The site on this target, a DUF1566 domain-containing protein from an Actinomycetota bacterium, posed a problem of mixed chemistry. Aspartates and glutamates lay among exposed hydrophobic side chains, with an arginine and a lysine nearby. A binder would have to cover nonpolar surface while accommodating charged groups that are costly to strip of water.

Target sequence: MRILRWALLGAVAVLVSCGGGSSPTSNEAGEKAAYKVGDTGPGGGVIFYVNEAGFGNSDTEKTSIGSLCPTETCRYLEMALSDLPGQHPWEEAMAVAEAFSTPSATDWVLPSRDALNVMCKYAFGDTVNDVCNNDGAGSLSLKDKGFSPSNYWSSSHYFEDVAWTQDFLDGVQDGSRKVPEEAYYVRPVRAF

Starting minibinder, 63 residues: DKERILLFLQFAERKLERVEERKRKANASGGDSAASIFGDDIEDRIRKIRAEIRRLRRELERQ

Predicted starting complex, target first:
Amino acid sequence: MRILRWALLGAVAVLVSCGGGSSPTSNEAGEKAAYKVGDTGPGGGVIFYVNEAGFGNSDTEKTSIGSLCPTETCRYLEMALSDLPGQHPWEEAMAVAEAFSTPSATDWVLPSRDALNVMCKYAFGDTVNDVCNNDGAGSLSLKDKGFSPSNYWSSSHYFEDVAWTQDFLDGVQDGSRKVPEEAYYVRPVRAF
Amino acid sequence: DKERILLFLQFAERKLERVEERKRKANASGGDSAASIFGDDIEDRIRKIRAEIRRLRRELERQ
Repeated sequence: MRILRWALLGAVAVLVSCGGGSSPTSNEAGEKAAYKVGDTGPGGGVIFYVNEAGFGNSDTEKTSIGSLCPTETCRYLEMALSDLPGQHPWEEAMAVAEAFSTPSATDWVLPSRDALNVMCKYAFGDTVNDVCNNDGAGSLSLKDKGFSPSNYWSSSHYFEDVAWTQDFLDGVQDGSRKVPEEAYYVRPVRAF
Repeated sequence: DKERILLFLQFAERKLERVEERKRKANASGGDSAASIFGDDIEDRIRKIRAEIRRLRRELERQ
């Protein structure tokens, strides 16, 4: 079905009228063909991960970036422009992330452990470490991007009663209890 | 159980050590204090982590 729509659009190039500005390979209505890290995404947030080869939920690894993709063929992660208000215990964090919406997207979720790490690296400007690391260079970038130097929740289980968090103070990932007394920040994401 | 509470104490104690170390580094960097870089959040975090450790130690004693 999707292929048929593309074929129809490609079939009629009535618009040869002007030549100026030969189009790139896609002449469709002004939409960007690709996003880059830092771009505004189609959900109104910020693109913080790009994998042009594609990623998807092709296995059961729940900590992975691919676990966030609703299909087999995502290329991007997009994050909300700011943290949700307040700090939340884990079950509330899951619920408030899923309840978040923008005018153009309603499929926001709490990031998986690995997506949270990519977000942390974006926040610090860390392009060299596998695990996010703030060796003192990233504090201004952190604040400019609206992050707190504190713990953020992931959706990933460490144990049944413990979920992974990442501390945007220093980049360290560790377990945090799923109890009302442990409340941390939430930055929703979506994969597309 | 007792082993689980000890593990949770390890999580909290590691977190406290890292936050206190960051506070010390920020205070030592000349002109910049932890309060000016992190605002009041770092003191509140330390207070909360210490309260968590006290709560876990009391839970351990009840085991």

The binder met the site with two helices. Below, residues numbered up to 63 belong to the binder, and all higher numbers belong to the target. Every structure and binding effect was computed and would need confirming by experiment.

## Trial 1: position 18

When p.Arg18Ala was introduced into the starting design, the predicted verdict for binding was severe impairment. Arg18, on the first helix, had formed salt bridges with the target's Asp167 and Asp170 and rested against Asp170 and Val172. The variant could not be placed reliably on the target. Alanine has neither charge nor reach, which probably left this acidic patch without a partner. The starting design remained the running best.

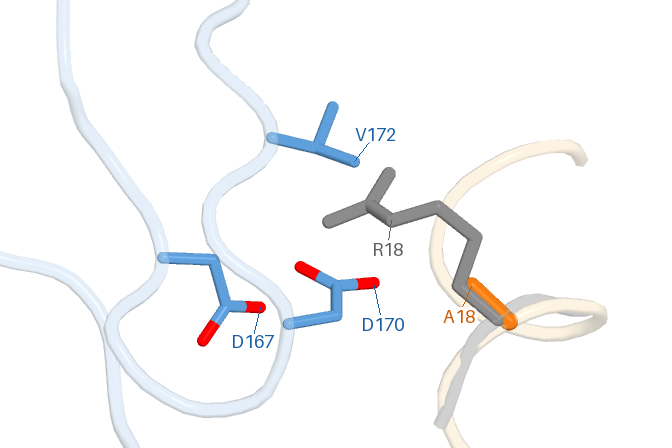
The p.Arg18Ala variant laid onto the earlier pose near target Asp167, Asp170 and Val172, with the old side chain gray, the new one orange and target residues blue. These views use one predicted model apiece and draw its polar contacts as dashes; the discussion ignores those that don't recur across predictions.

## Trial 2: position 45

Given p.Arg45Leu, the model expected diminished binding. From the second helix, Arg45 had hydrogen-bonded to the backbone of target Pro149, lain against Ser150 and paired with Asp167. Leucine kept only the Ser150 contact. Elsewhere, Arg18 traded Asp167 for Asp174, while Arg14 and Lys15 lost polar contacts. Some new packing appeared, but it apparently could not make up for the weakened polar network. The replacement was dropped.

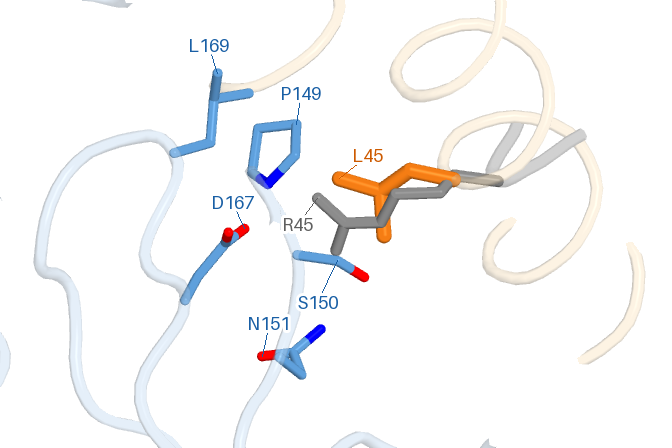
The p.Arg45Leu replacement beside target Pro149, Ser150, Asn151, Asp167 and Leu169.

## Trial 3: positions 14, 38 and 55

What p.Arg14Lys, p.Phe38Tyr and p.Arg55Gln did together was reduce predicted binding. Lys14, though still positive, did not maintain the arginine's salt bridge to target Asp174. Tyr38 lay against Pro149 and Leu169 just as phenylalanine had, and Gln55 gave up a marginal contact with Glu181. The lost bridge was a plausible cause, but the three effects could not be separated. None of the replacements was kept.

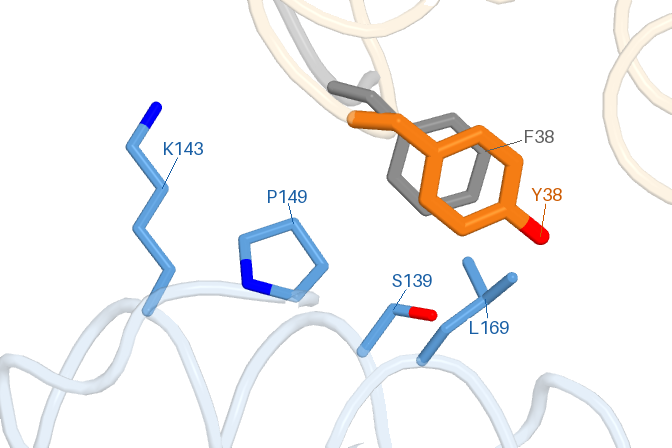
The p.Phe38Tyr replacement among target Ser139, Lys143, Pro149 and Leu169.

## Trial 4: position 52

The binder was altered by p.Glu52His, and its modelled grip on the target was thereby loosened. Glu52, on the second helix, had sat close to the like charge of target Glu182. Histidine removed that pairing and settled against Glu182, which looked favorable locally. However, the bridge from Arg14 to Asp174 disappeared, even as Glu59 gained one to Arg177. The local contacts did not explain the decline, and Glu52 stayed.

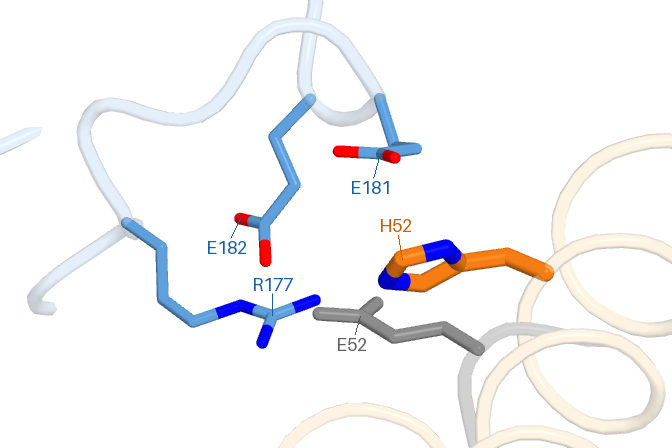
The p.Glu52His replacement near target Arg177, Glu181 and Glu182.

## Trial 5: position 8

With p.Phe8Asp, the binder was predicted to bind far less avidly. The ring of Phe8, on the first helix, had covered target Val162 and Arg177, and without it no dependable binding arrangement emerged. Aspartate might have seemed a partner for Arg177, but it offered little nonpolar surface and would have brought negative charge near Asp161. Either could have contributed. The starting design was retained.

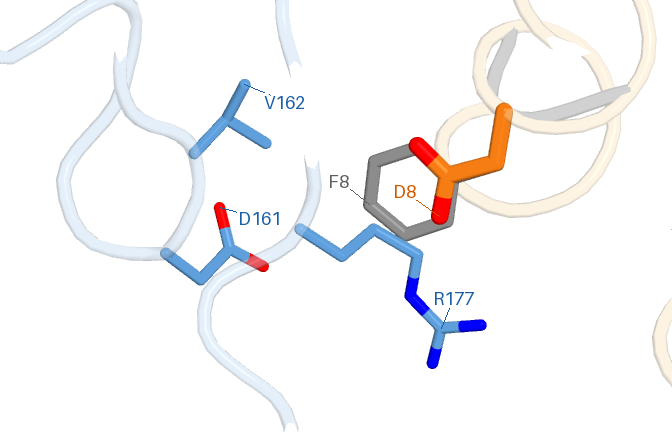
The p.Phe8Asp variant laid onto the earlier pose near target Asp161, Val162 and Arg177.

## Trial 6: position 22

When p.Arg22Ile was introduced, the computed verdict was impaired binding. Arg22, further along the first helix, had touched target Leu169 and hydrogen-bonded to the backbone of Asn134. Isoleucine contacted Leu169 and Asp170 but could not supply that bond, and Lys15 also lost its bond to Tyr184. Despite a few gains along the second helix, a purely aliphatic side chain seemed a poor match for this partly polar spot. It was not carried forward.

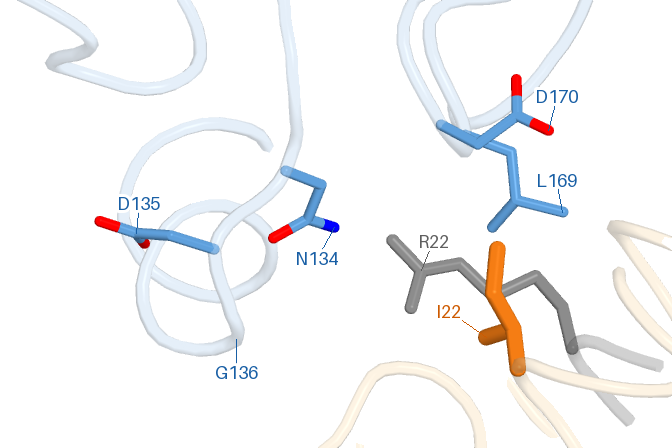
The p.Arg22Ile replacement near target Asn134, Asp135, Gly136, Leu169 and Asp170.

## Trial 7: positions 4, 37 and 48

Given p.Arg4Ala, p.Ile37Val and p.Lys48Met, the model expected greatly diminished binding. Arg4 had paired with target Asp161 and leaned on Phe159, Ile37 had contacted Ser139, and Lys48 had only grazed Gln87. The variant had no trustworthy placement. Truncating Arg4 removed the most obvious chemistry, although this combination could not establish which replacement was responsible. All three were discarded.

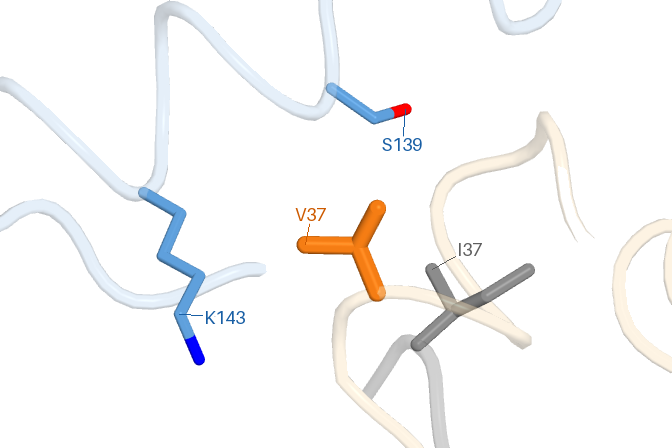
The p.Ile37Val replacement near target Ser139 and Lys143.

## Trial 8: position 22

What p.Arg22Leu did was sharply reduce predicted binding. Like isoleucine, leucine could not reproduce the arginine's hydrogen bond to the target backbone at Asn134. This time the complex could not be modelled with confidence, so no new contacts were available to explain why such similar side chains differed in severity. Arg22 stayed.

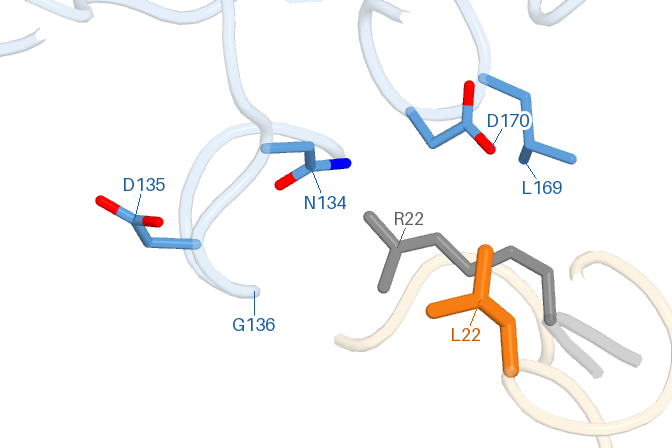
The p.Arg22Leu replacement near target Asn134, Asp135, Gly136, Leu169 and Asp170.

## Trial 9: position 18

The binder was altered by p.Arg18Ile, which loosened its predicted grip. Isoleucine preserved the contact with target Val172 but forfeited the salt bridges to Asp167 and Asp170. Lys15 left Tyr184 and took over both aspartates, while Arg22 and Arg45 lost some packing. The milder penalty than with alanine suggested that bulk had some value here, and the shift of Lys15 suggested a strong demand for positive charge. Arg18 was retained.

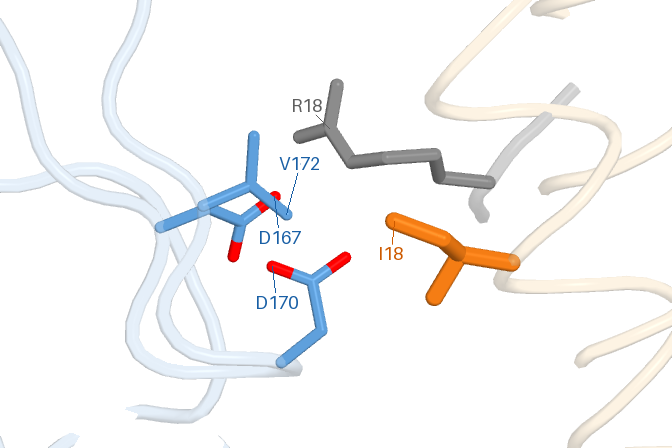
The p.Arg18Ile replacement beside target Asp167, Asp170 and Val172.

## Trial 10: position 8

With p.Phe8Tyr, the binder was expected to bind more avidly. Phenylalanine had lain against target Val162 and Arg177; tyrosine lay against Asp161 and Arg177 and added a hydrogen bond to Asp161. Lys15 exchanged Tyr184 for bonds to Ser176 and the Gly175 backbone, and Glu52 gained a salt bridge to Arg177. Unlike aspartate, tyrosine kept the ring and offered a neutral hydrogen-bond donor, which probably suited this border between nonpolar and acidic surface. This design became the running best.

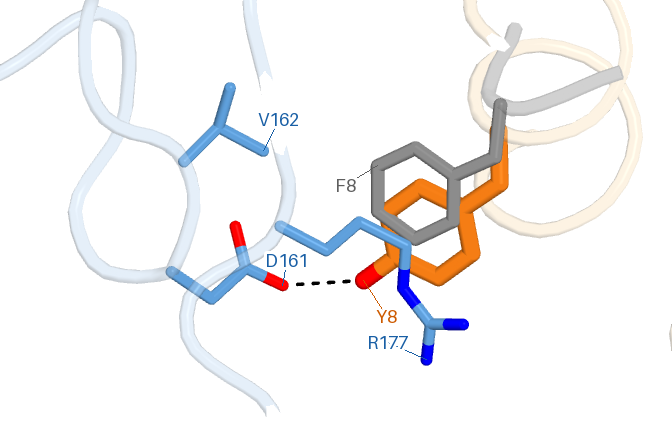
The p.Phe8Tyr replacement beside target Asp161, Val162 and Arg177.

## Trial 11: position 22

When p.Arg22Leu was introduced into the Tyr8 design, the predicted verdict was impairment. In this background, Arg22 had only been resting against target Leu169, and leucine did the same. Phe38 moved from Leu169 to Ser139 and Leu142, and Ile37 gained contact with Ser139. No hydrogen bond was lost, so the Asn134 bond could not be the whole explanation at this position, and the contacts left the penalty unclear. The running best was unchanged.

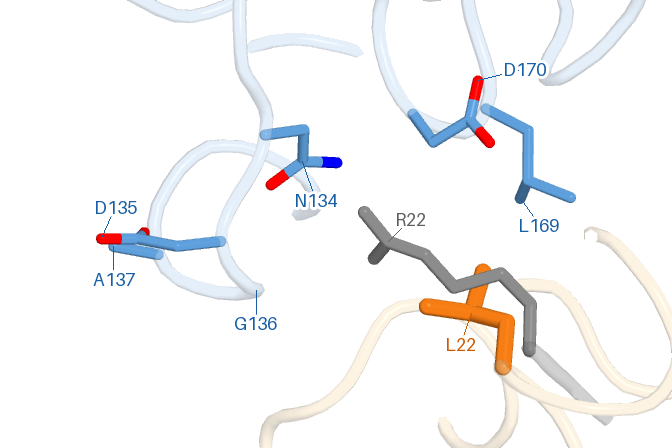
The p.Arg22Leu replacement near target Asn134, Asp135, Gly136, Ala137, Leu169 and Asp170.

## Trial 12: position 52

Given p.Glu52Gln, the model expected improved binding. Glu52 had been bridging to target Arg177 while still sitting near Glu182. Glutamine surrendered the bridge and nestled against Glu182, and Arg55 gained a salt bridge to Glu181. Relief of repulsion probably helped, but histidine had also removed the charge and had fared worse in the starting background. A flexible amide of glutamate's size may simply have fitted better. Gln52 joined Tyr8 in the running best.

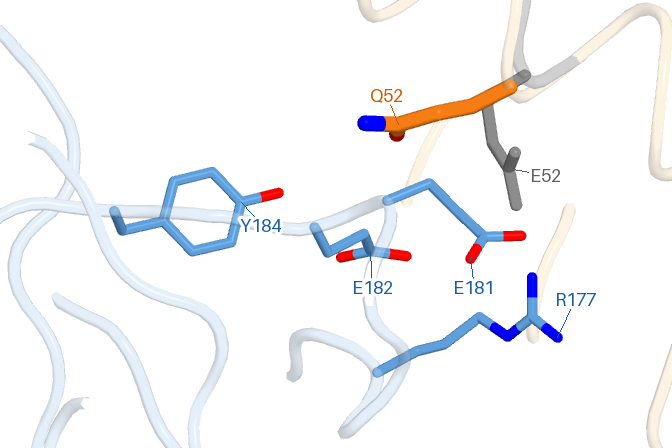
The p.Glu52Gln replacement among target Arg177, Glu181, Glu182 and Tyr184.

## Trial 13: positions 7, 45 and 52

What p.Leu7Phe, p.Arg45Val and p.Gln52Val did together was greatly reduce predicted binding. Leu7 had contacted target Phe159, Arg45 had engaged Pro149, Ser150 and Asp167, and Gln52 had adjoined Glu182. No credible complex was obtained. Losing Arg45 had already been costly alone, and valine is a poor helix former, but neither observation isolated the cause. The set was rejected.

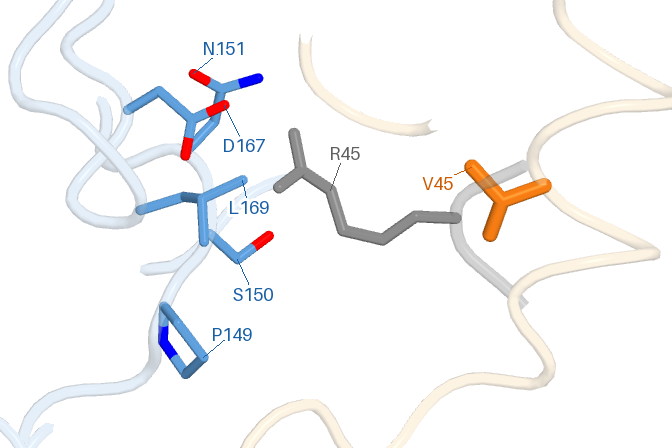
The p.Arg45Val replacement near target Pro149, Ser150, Asn151, Asp167 and Leu169.

## Trial 14: positions 11, 18 and 38

The binder was altered by p.Phe11Leu, p.Arg18Ile and p.Phe38Trp, and its computed grip was greatly loosened. Phe11 had spread across target Tyr158, Val162, Asp174 and Gly175, whereas leucine merely brushed Val162 and Asp174. Ile18 again kept Val172 and lost the aspartates. Trp38 abandoned Leu169 and scarcely reached Ser139. Contacts thinned at every altered position, so the blame could have been shared. The running best stood.

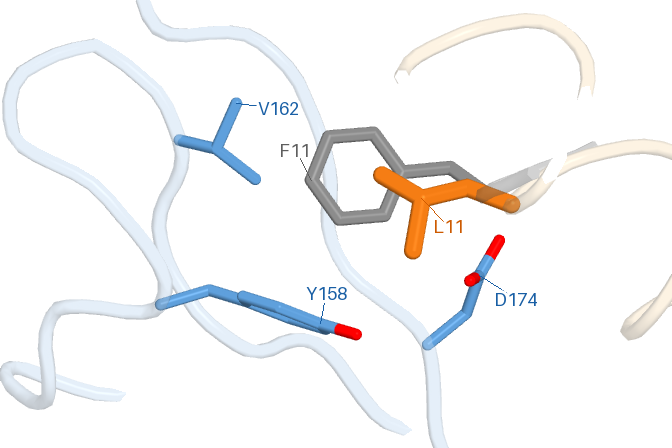
The p.Phe11Leu replacement near target Tyr158, Val162 and Asp174, with the old binder laid onto the new pose.

## Trial 15: positions 22, 23 and 56

With p.Arg22Tyr, p.Lys23Arg and p.Leu56Ile, the binder was predicted to bind more avidly. Tyr22 kept the contact with target Leu169 and added a hydrogen bond to Ser139. Position 23 had no lasting target contact before or after, and position 56 still only skimmed Arg177. On the second helix, Ile37 gained contacts with Leu140 and Lys143, and Phe38 with Ser139. Tyrosine's long reach and polar tip, lacking in leucine and isoleucine, offered a plausible explanation, though it was never tested alone. All three replacements entered the running best.

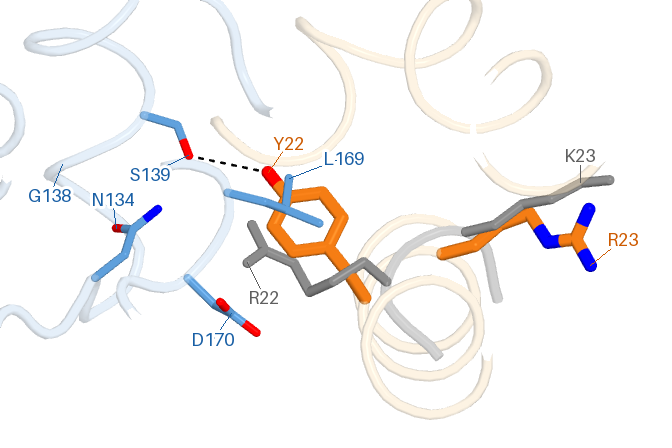
The p.Arg22Tyr and p.Lys23Arg replacements, shown with target Asn134, Gly138, Ser139, Leu169 and Asp170.

## Trial 16: position 35

When p.Ala35Pro was introduced, the predicted verdict was essentially no change. Neither side chain made lasting contact with the target, and the only gain was a distant one, between Arg4 and target Phe159. Proline often disrupts helices but may have been tolerated this early in the second one. With no clear benefit, Ala35 stayed.

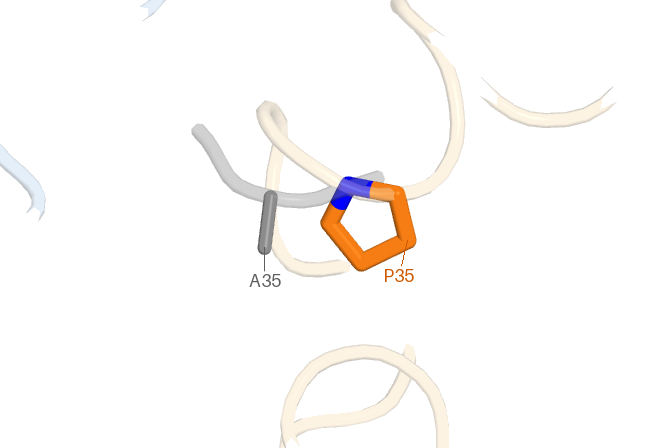
The p.Ala35Pro replacement, with no target residue close enough to be drawn.

## What the predictions favored

The best design overall came from trial 15 and carried p.Phe8Tyr, p.Arg22Tyr, p.Lys23Arg, p.Glu52Gln and p.Leu56Ile. Its interface was modelled with confidence, and its predicted binding was far better than that of the start.

Final sequence: DKERILLYLQFAERKLERVEEYRRKANASGGDSAASIFGDDIEDRIRKIRAQIRRIRRELERQ

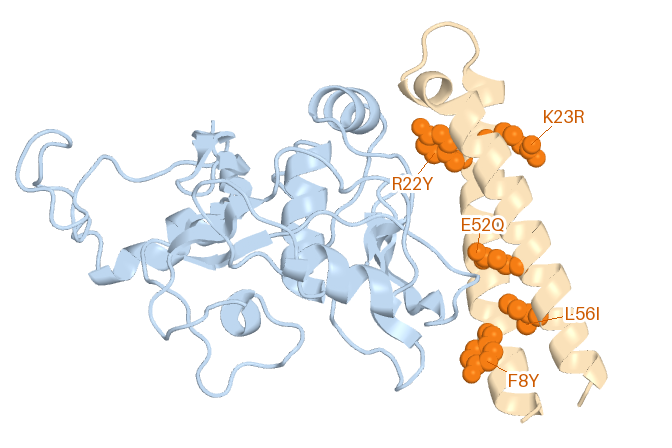
The whole final complex, with the target pale blue, the binder pale orange and side chains that differ from the start as orange spheres.

The predictions favored long, positive side chains facing the target's aspartates. The clearest cases were Arg18, at Asp167 and Asp170, and Arg45, at Asp167 and the Pro149 backbone. Arg4 and Arg14 paired with Asp161 and Asp174, although they were changed only in combinations.

Where nonpolar and polar surface met, the predictions favored rings with a hydrogen-bonding tip: Tyr8 at Asp161 and Arg177 and, less certainly, Tyr22 at Leu169 and Ser139. Phe11 covered Tyr158, Val162 and Gly175, while Ile37 and Phe38 lay along the target's short helix around Lys143. Beside Glu182, position 52 did best with a neutral amide.

The changes to avoid, by these predictions, were nonpolar replacements for Arg18 or Arg45, aspartate in place of the ring at position 8, leucine or isoleucine at position 22, and histidine at position 52.